# Mutating a minibinder against glycerol-3-phosphate phosphatase

How can a small helical protein grip a surface where oily side chains lie among charges of both signs? This site on mammalian glycerol-3-phosphate phosphatase posed that problem: covering a nonpolar patch could also mean crowding a charge or taking water away from a polar group.

Target sequence: MAEAEAGGDEARCVRLSAERAKLLLAEVDTLLFDCDGVLWRGETAVPGAPETLRALRARGKRLGFITNNSSKTRTAYAEKLRRLGFGGPVGPEAGLEVFGTAYCSALYLRQRLAGVPDPKAYVLGSPALAAELEAVGVTSVGVGPDVLHGDGPSDWLAVPLEPDVRAVVVGFDPHFSYMKLTKAVRYLQQPDCLLVGTNMDNRLPLENGRFIAGTGCLVRAVEMAAQRQADIIGKPSRFIFDCVSQEYGINPERTVMVGDRLDTDILLGSTCSLKTILTLTGVSSLEDVKSNQESDCMFKKKMVPDFYVDSIADLLPALQG

Starting binder: MSPADRAELEELEAMQRQAEENRRRAREQGGGANERDVLTPEERDIKQRMYRFMMRHIAAADR

Structure prediction before any mutation:
Amino acid sequence: MAEAEAGGDEARCVRLSAERAKLLLAEVDTLLFDCDGVLWRGETAVPGAPETLRALRARGKRLGFITNNSSKTRTAYAEKLRRLGFGGPVGPEAGLEVFGTAYCSALYLRQRLAGVPDPKAYVLGSPALAAELEAVGVTSVGVGPDVLHGDGPSDWLAVPLEPDVRAVVVGFDPHFSYMKLTKAVRYLQQPDCLLVGTNMDNRLPLENGRFIAGTGCLVRAVEMAAQRQADIIGKPSRFIFDCVSQEYGINPERTVMVGDRLDTDILLGSTCSLKTILTLTGVSSLEDVKSNQESDCMFKKKMVPDFYVDSIADLLPALQG
Amino acid sequence: MSPADRAELEELEAMQRQAEENRRRAREQGGGANERDVLTPEERDIKQRMYRFMMRHIAAADR
């Protein structure tokens, strides 16, 4: 036992051949996927990925989609999945496979604010985040631009706040502003006002090595000014997996996480005792895996996947035999 | 990792194991019927503390 594990560096992060994929798929009933960099890039499906997921569904595998993106509702993601050919439920069951941080933040707040009449949240985020909160009975205020009011601190502190706000929720917000930061801090002076961040990604990667600031920058700004720590919903925080596990009844030993990022997807999968597959169609590379394998940090060693594929489509041969 | 950090990790792991065992026992007695919204505030706090502990050590290793 210990000898087999001690030989482990070459036994970890192995290419998932068709033969190994057949063995793995015989032992799992649930596959959890990140979306961007795994299934698609922008509006373009990764070649062969739709066919692969449809084949997994035909084999009776249960699929789930876990994303740190707070900019779409479950329904909007379900529509994208179907439009790009990945299949999935239609009608009132559309979206049940999707666990985005907008939805999971809403679940968190519903739970934390249970018993509070007419609960309200101040939202630094997208309309999708507000829509998910409204759908679970949490009133949202603050979405959209909020420009500076008045000519100094006295004026800024006099701006009326919505009464009875019990949470500040920070997601991706291209309308982030000094005024919103100021209001968030004012709400957070009440100790029972929660601070929730949808995720801590510092950068949102774009094409050709470009990037924009990620939600983590906004969460950190609020934390710094309010001197509070946010509860974090998205990967690698375990809460987003708990949402999946509660709705699906997950057996971790029969579940695999497929992702493109070591520090979110693979780390979450490892810390939740899932099998892990890194796909090379997105952010992380095999060089990144080697760096983590060589680290003395125990948590970086958990960023080493069990398997890798060049593309999720590499599973397809195992599904056609 | 410092002795204080090791102690904190061991405390968090013990709290997490106890919470999971309590949940498993409750499911066995209640039949799992009340599945939605099952995490207690303490269980959520333990998970957020573990997340923060993990992220601190990853950041330290990057330096």

All structures here were computed, and each verdict on binding came from assessing those models, with nothing measured.

The 63-residue binder had two helices joined by a loop. Its second helix ran from the target's Tyr108 and Phe239, past Ile232 and Pro236, to Phe299, while its first helix touched Met298. Below, residues numbered up to 63 belong to the binder and those above 100 to the target. Each mutant was compared with the parent sequence, the best design up to that point.

## L9K

Leu9, in the first helix, rested against the target's Met298. Replacing it with lysine was predicted to impair binding. Lys9 still reached Met298, but a charged tip was probably a less suitable neighbour for methionine. The mutation was dropped.

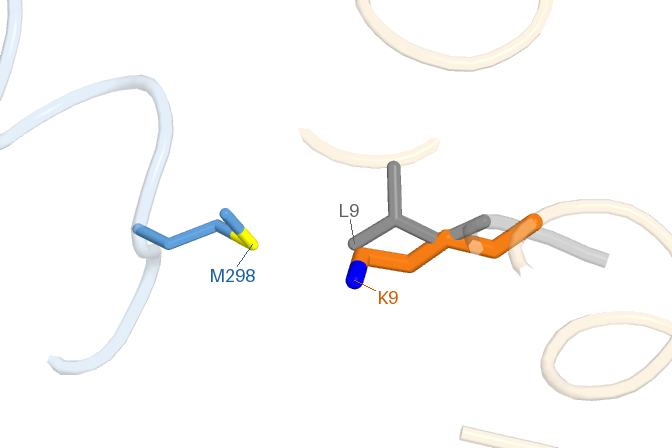
L9K beside the target's Met298, with the old side chain in gray, the new one in orange and target residues in blue. Throughout, dashed lines are the polar contacts of just the one model drawn; the text goes by what most predictions agree on, which may be fewer bonds.

## R44F

Arg44, in the second helix, lay against the target's Tyr108 and Arg112. The phenylalanine mutant came out ahead in the prediction and became the parent sequence. Phe44 kept Tyr108 and reached Asp231 and Phe239. In the binder's loop, Val38 settled on Phe239, and the backbones of Glu35 and Val38 gained hydrogen bonds to Gln246 and Gln111, respectively. A nonpolar side chain probably suited this aromatic patch better than a positive charge beside Arg112.

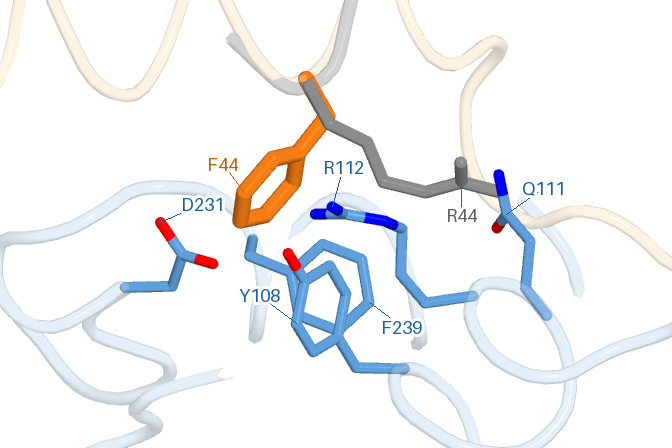
R44F among the target's Tyr108, Gln111, Arg112, Asp231 and Phe239.

## D37A

Asp37, in the loop, leaned on the target's Gln111. Trimming it to alanine left predicted binding about the same. Ala37 still touched Gln111, and its backbone bonded to Gln246 in place of Glu35's, suggesting that the carboxylate was dispensable. The parent sequence stayed.

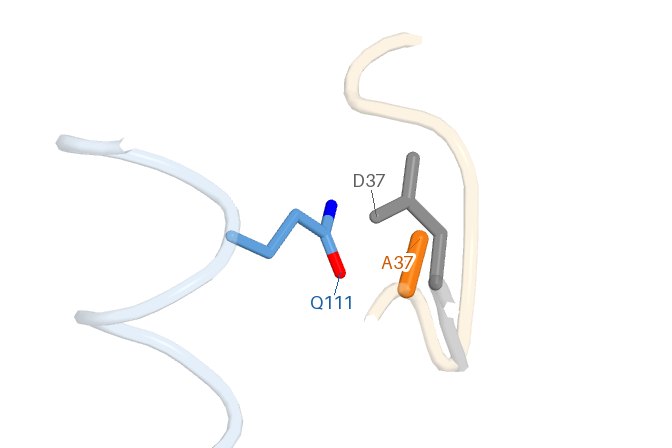
D37A next to the target's Gln111.

## D37T and R52S

This mutant changed both Asp37, beside Gln111, and Arg52 of the second helix, which lay on Gln229, hydrogen-bonded to the Ala230 backbone and formed a salt bridge with Asp231. It was a poorer predicted binder and was set aside.

Thr37 made a backbone hydrogen bond to Gln111, Ser52 bonded only to Gln229, and Val38 lost its hold on Gln111 and Phe239. Serine lacks arginine's reach and charge, a plausible cost, although the disturbed loop may also have mattered.

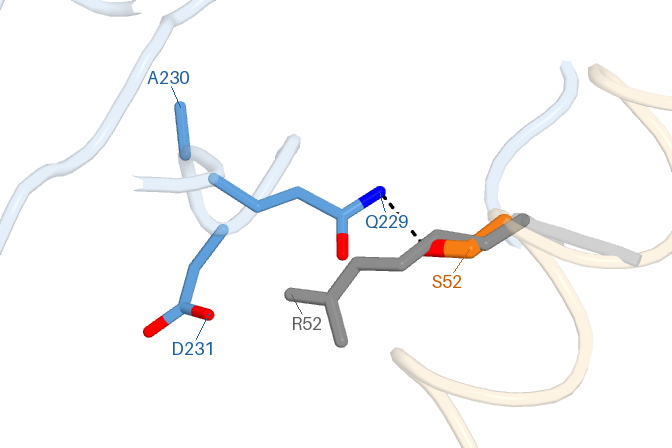
R52S near the target's Gln229, Ala230 and Asp231.

## P41Q and K47N

Pro41, early in the second helix, only grazed Gln111. Lys47 formed a salt bridge with Asp242 but also pressed against the like-charged Arg238. Together, the mutations were predicted to improve binding, and both were carried forward.

Gln41 hydrogen-bonded to Tyr108 and Arg112, while Asn47 stayed against Arg238 and gave up the salt bridge. The gain could have come from the new hydrogen bonds, from relief of charge repulsion, or from both.

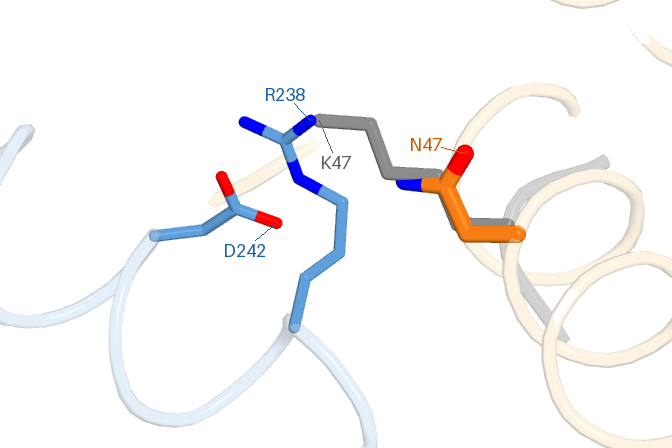
K47N beside the target's Arg238 and Asp242.

## D37A with Gln41 and Asn47 in place

Asp37 still rested on Gln111 in the updated parent sequence. Its replacement by alanine made no appreciable difference to the prediction. Ala37 preserved the contact, again implying little need for an acid here, and the mutation was not adopted.

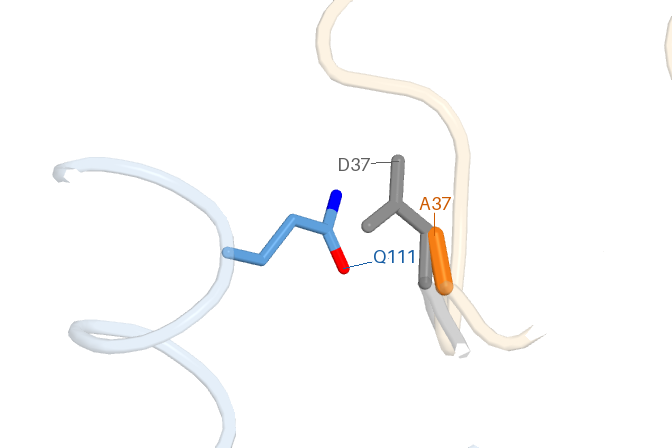
D37A with the target's Gln111.

## Q48F and I58M

Midway along the second helix, Gln48 touched Asp231 and Ile232 and hydrogen-bonded to Ser237 and the Ile232 backbone. Farther along, Ile58 lay on Phe299 and Met303. This mutant came out far behind in the prediction and was discarded.

Phe48 lay against Tyr108, Asp231 and Phe239, without glutamine's hydrogen bonds, and several loop contacts disappeared. Met58 kept the old partners and added Leu267. The lost polar bonds at position 48 seemed the likelier cause, though neither mutation was tested alone.

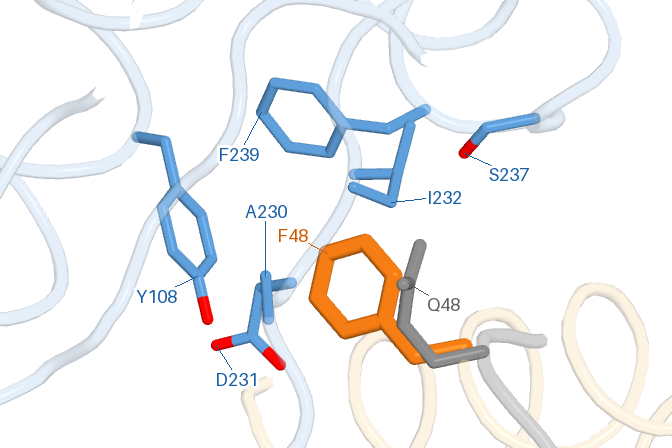
Q48F amid the target's Tyr108, Asp231, Ile232, Ser237 and Phe239.

## M54R

Met54, in the second helix, contacted the target's Phe299. With arginine there, predicted binding was essentially unchanged. Arg54 retained Phe299 and added Thr271, perhaps because its long hydrocarbon stem could stand in for methionine. The parent sequence kept Met54.

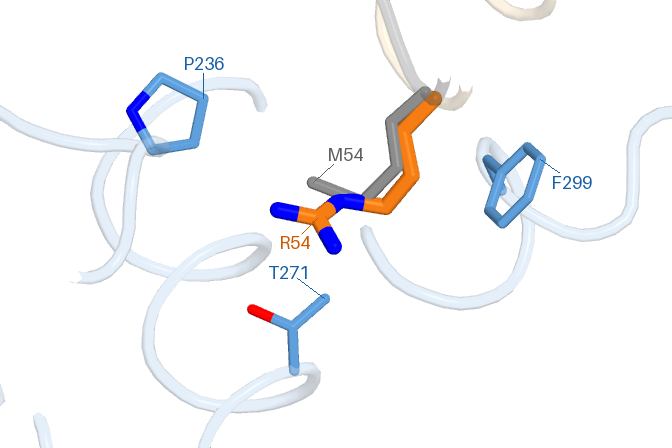
M54R near the target's Pro236, Thr271 and Phe299.

## G31A and E35R

In the loop, Gly31 had no lasting contact with the target, and Glu35 bonded to Gln246 through its backbone. The mutant drew about level with the parent sequence in the prediction and was not kept. Ala31 stayed out of contact and Arg35 made the same bond, which probably explained why reversing the charge mattered so little.

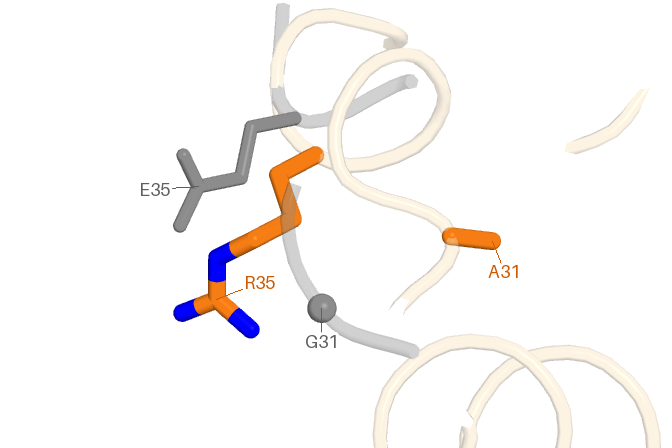
G31A and E35R, with no target residue close enough to be drawn.

## L9F and T40I

Leu9 touched Met298, while Thr40 in the loop just brushed Gln111. Exchanging them for phenylalanine and isoleucine gave a comparable predicted binder, so the parent sequence stood. Phe9 spanned Met298 and Phe299, and Ile40 settled on Gln111, but Glu35 and Val38 lost their backbone hydrogen bonds. The gains and losses may have cancelled.

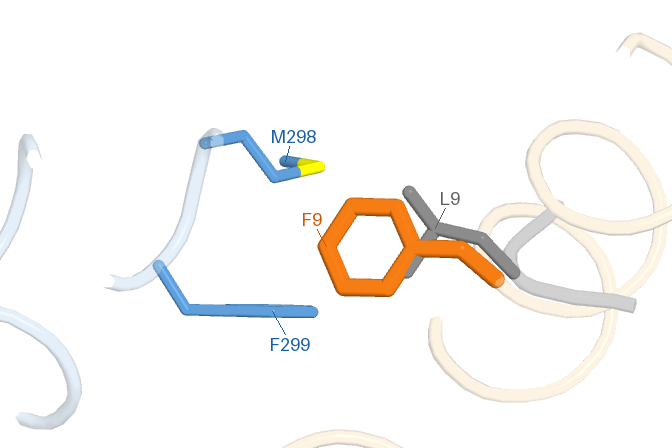
L9F against the target's Met298 and Phe299.

## L9S, F44V, M54R and A61L

Leu9 met Met298; Phe44 covered Tyr108, Asp231 and Phe239; Met54 touched Phe299; and Ala61, near the binder's end, sat against Cys297 and Lys300. The combined mutations were predicted to impair binding, and none was retained.

Ser9 had no stable contact, Val44 lost Asp231, Arg54 kept Phe299, and Leu61 touched only Cys297. The hydrogen bonds from Gln41 to Arg112 and from Arg52 to Ala230 also vanished. Smaller side chains at 9 and 44 may have covered too little surface, but the cost could not be assigned to one mutation.

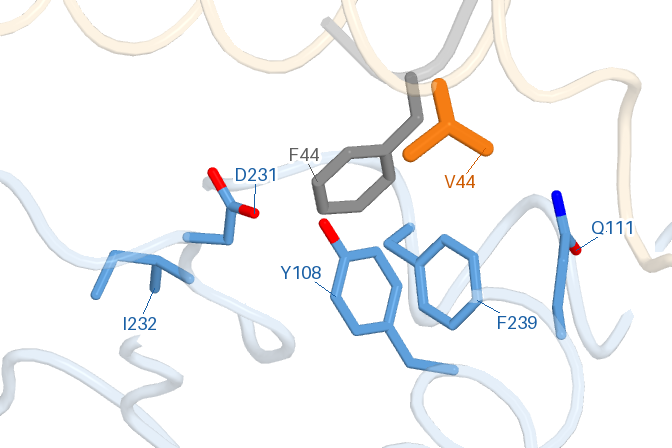
F44V among the target's Tyr108, Gln111, Asp231, Ile232 and Phe239.

## N47L, Q48E, R52M and H57R

Along the second helix, Asn47 touched Arg238, Gln48 bonded to Ile232 and Ser237, Arg52 lay on Gln229 and bonded to Ala230, and His57 rested on Phe299. The mutant was a much poorer predicted binder and was rejected.

Leu47 added Phe239 and Arg57 kept Phe299. However, Glu48 lost glutamine's hydrogen bonds and put a negative charge near Asp231, while Met52 touched only Gln229. Repulsion and the loss of bonds to the target's backbone offered a likely explanation, though the mutations were not separated.

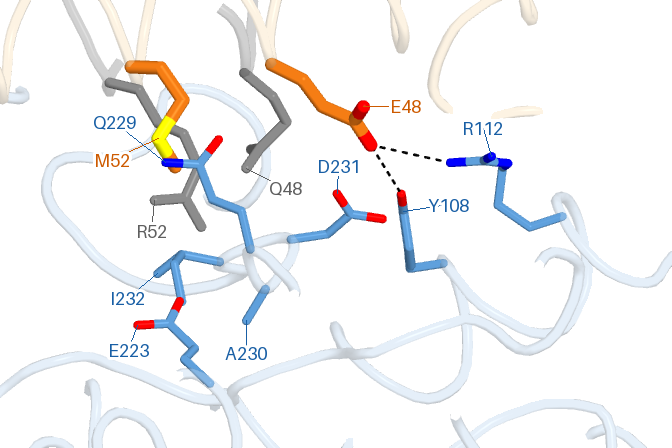
Q48E and R52M near the target's Gln229, Ala230, Asp231 and Ile232.

## L9V, E35H, R36E and Y51H

Leu9 contacted Met298, Glu35's backbone bonded to Gln246, and Arg36 in the loop lay near the like-charged Arg110. Tyr51, in the second helix, covered Ile232, Pro236 and Ser237. This combination fell behind in the prediction and was dropped.

Val9, His35 and His51 kept their predecessors' partners, and Glu36 merely skimmed Arg110 and Gln246. The contacts did not clearly explain the decline, although the smaller residues at 9 and 51 may have fitted less snugly.

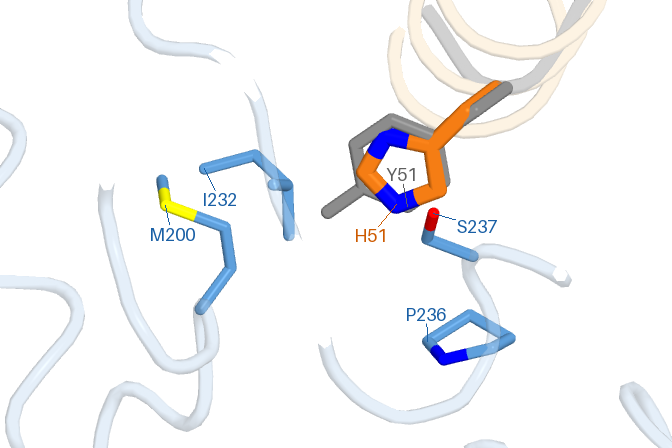
Y51H beside the target's Met200, Ile232, Pro236 and Ser237.

## A60E

Ala60, late in the second helix, had no consistent contact with the target. Glutamate there neither helped nor hurt predicted binding appreciably. It too stayed clear of the target, presumably leaving its charge in water, and was not carried forward.

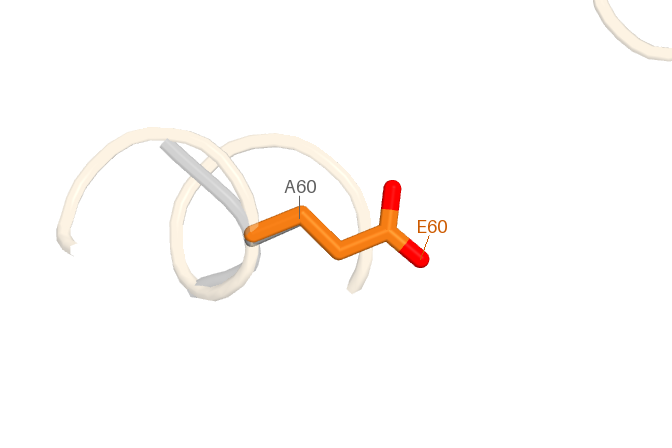
A60E, with no target residue near enough to be shown.

## L9H, F44L, M54R and H57I

Leu9 lay on Met298, Phe44 on Tyr108, Asp231 and Phe239, and both Met54 and His57 on Phe299. The mutant was a better predicted binder and became the parent sequence, with all its mutations.

His9 reached Met298 and Phe299, Arg54 touched Thr271 and Phe299, and Ile57 stayed on Phe299. Leu44 kept Tyr108 and Phe239, trading Asp231 for Gln111. The Arg36 backbone gained a hydrogen bond to Arg110, while Gln48 lost its bond to Ser237 and its packing against Ile232. A better fit around Phe299 or the aromatic patch may have helped. M54R alone had been neutral, and no single mutation could be credited.

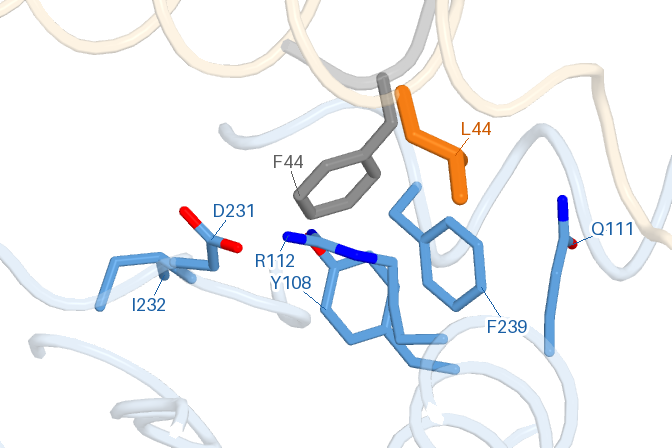
F44L among the target's Tyr108, Gln111, Arg112, Asp231 and Phe239.

## L39V

Leu39, in the loop, touched Asp242 and bonded to Gln111 through its backbone. Predicted binding held roughly steady with valine. Val39 maintained both interactions, so leucine's extra length seemed unnecessary. The parent sequence was left as it was.

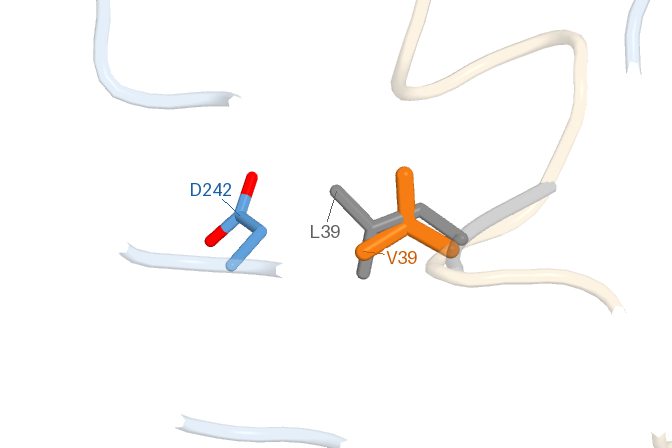
L39V next to the target's Asp242.

## H9V, D37Q, Y51I and R54H

His9 touched Met298 and Phe299, and Asp37 leaned on Gln111 with its backbone bonded to Gln246. Tyr51 covered Ile232, Pro236 and Ser237, while Arg54 met Thr271 and Phe299. These mutations were predicted to impair binding severely and were discarded.

Val9 lost stable contact, Gln37 kept only Gln111, and Ile51 and His54 retained the old partners. Met1 left Met298, Phe53 left Phe299, and Glu35 lost its bond to Gln246. A new salt bridge from Glu20 to Arg238 evidently did not compensate. Looser packing around Phe299 and the loss of tyrosine's broad ring were both possible causes.

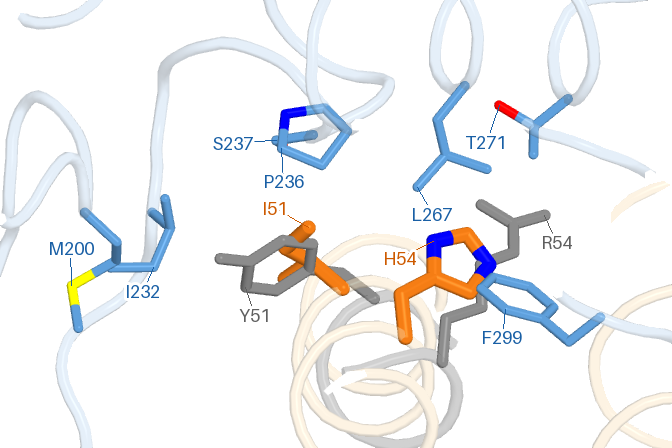
Y51I and R54H near the target's Ile232, Pro236, Ser237, Thr271 and Phe299.

## The resulting binder

The best design carried L9H, P41Q, R44L, K47N, M54R and H57I. It was a far better predicted binder than the starting sequence, and its interface was modelled with confidence.

Final sequence: MSPADRAEHEELEAMQRQAEENRRRAREQGGGANERDVLTQEELDINQRMYRFRMRIIAAADR

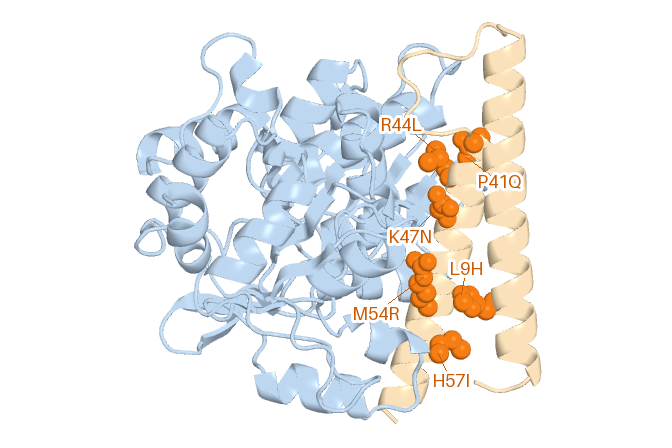
The whole final complex, with the target in pale blue, the binder in pale orange and side chains that differ from the start as orange spheres.

## What this target wants from a binder

The predictions favored a sizeable nonpolar side chain at binder position 44, against the target's Tyr108 and Phe239. Phenylalanine over arginine was the only gain traced to a single mutation, and leucine served in the best design. Nearby, they favored Gln41, bonding to Arg112, together with a neutral Asn47 beside Arg238.

In the middle of the helix, the models favored keeping Gln48 and Arg52, which hydrogen-bonded to the target's backbone, and Tyr51 over Ile232 and Pro236. Every mutant that altered one of these fell behind, though always with other mutations present. Around the target's Met298 and Phe299, the preferred design offered rings and long or branched side chains: His9, Phe53, Arg54, Ile57 and Ile58.

The binder's loop held on largely through backbone hydrogen bonds and the packing of Val38, and it tolerated substitutions at 31, 35, 37 and 39. The predictions argued against lysine at 9 and arginine at 44 and, less directly, against small residues at 9, an acid at 48 beside Asp231, or trading the central hydrogen bonds for hydrophobic bulk.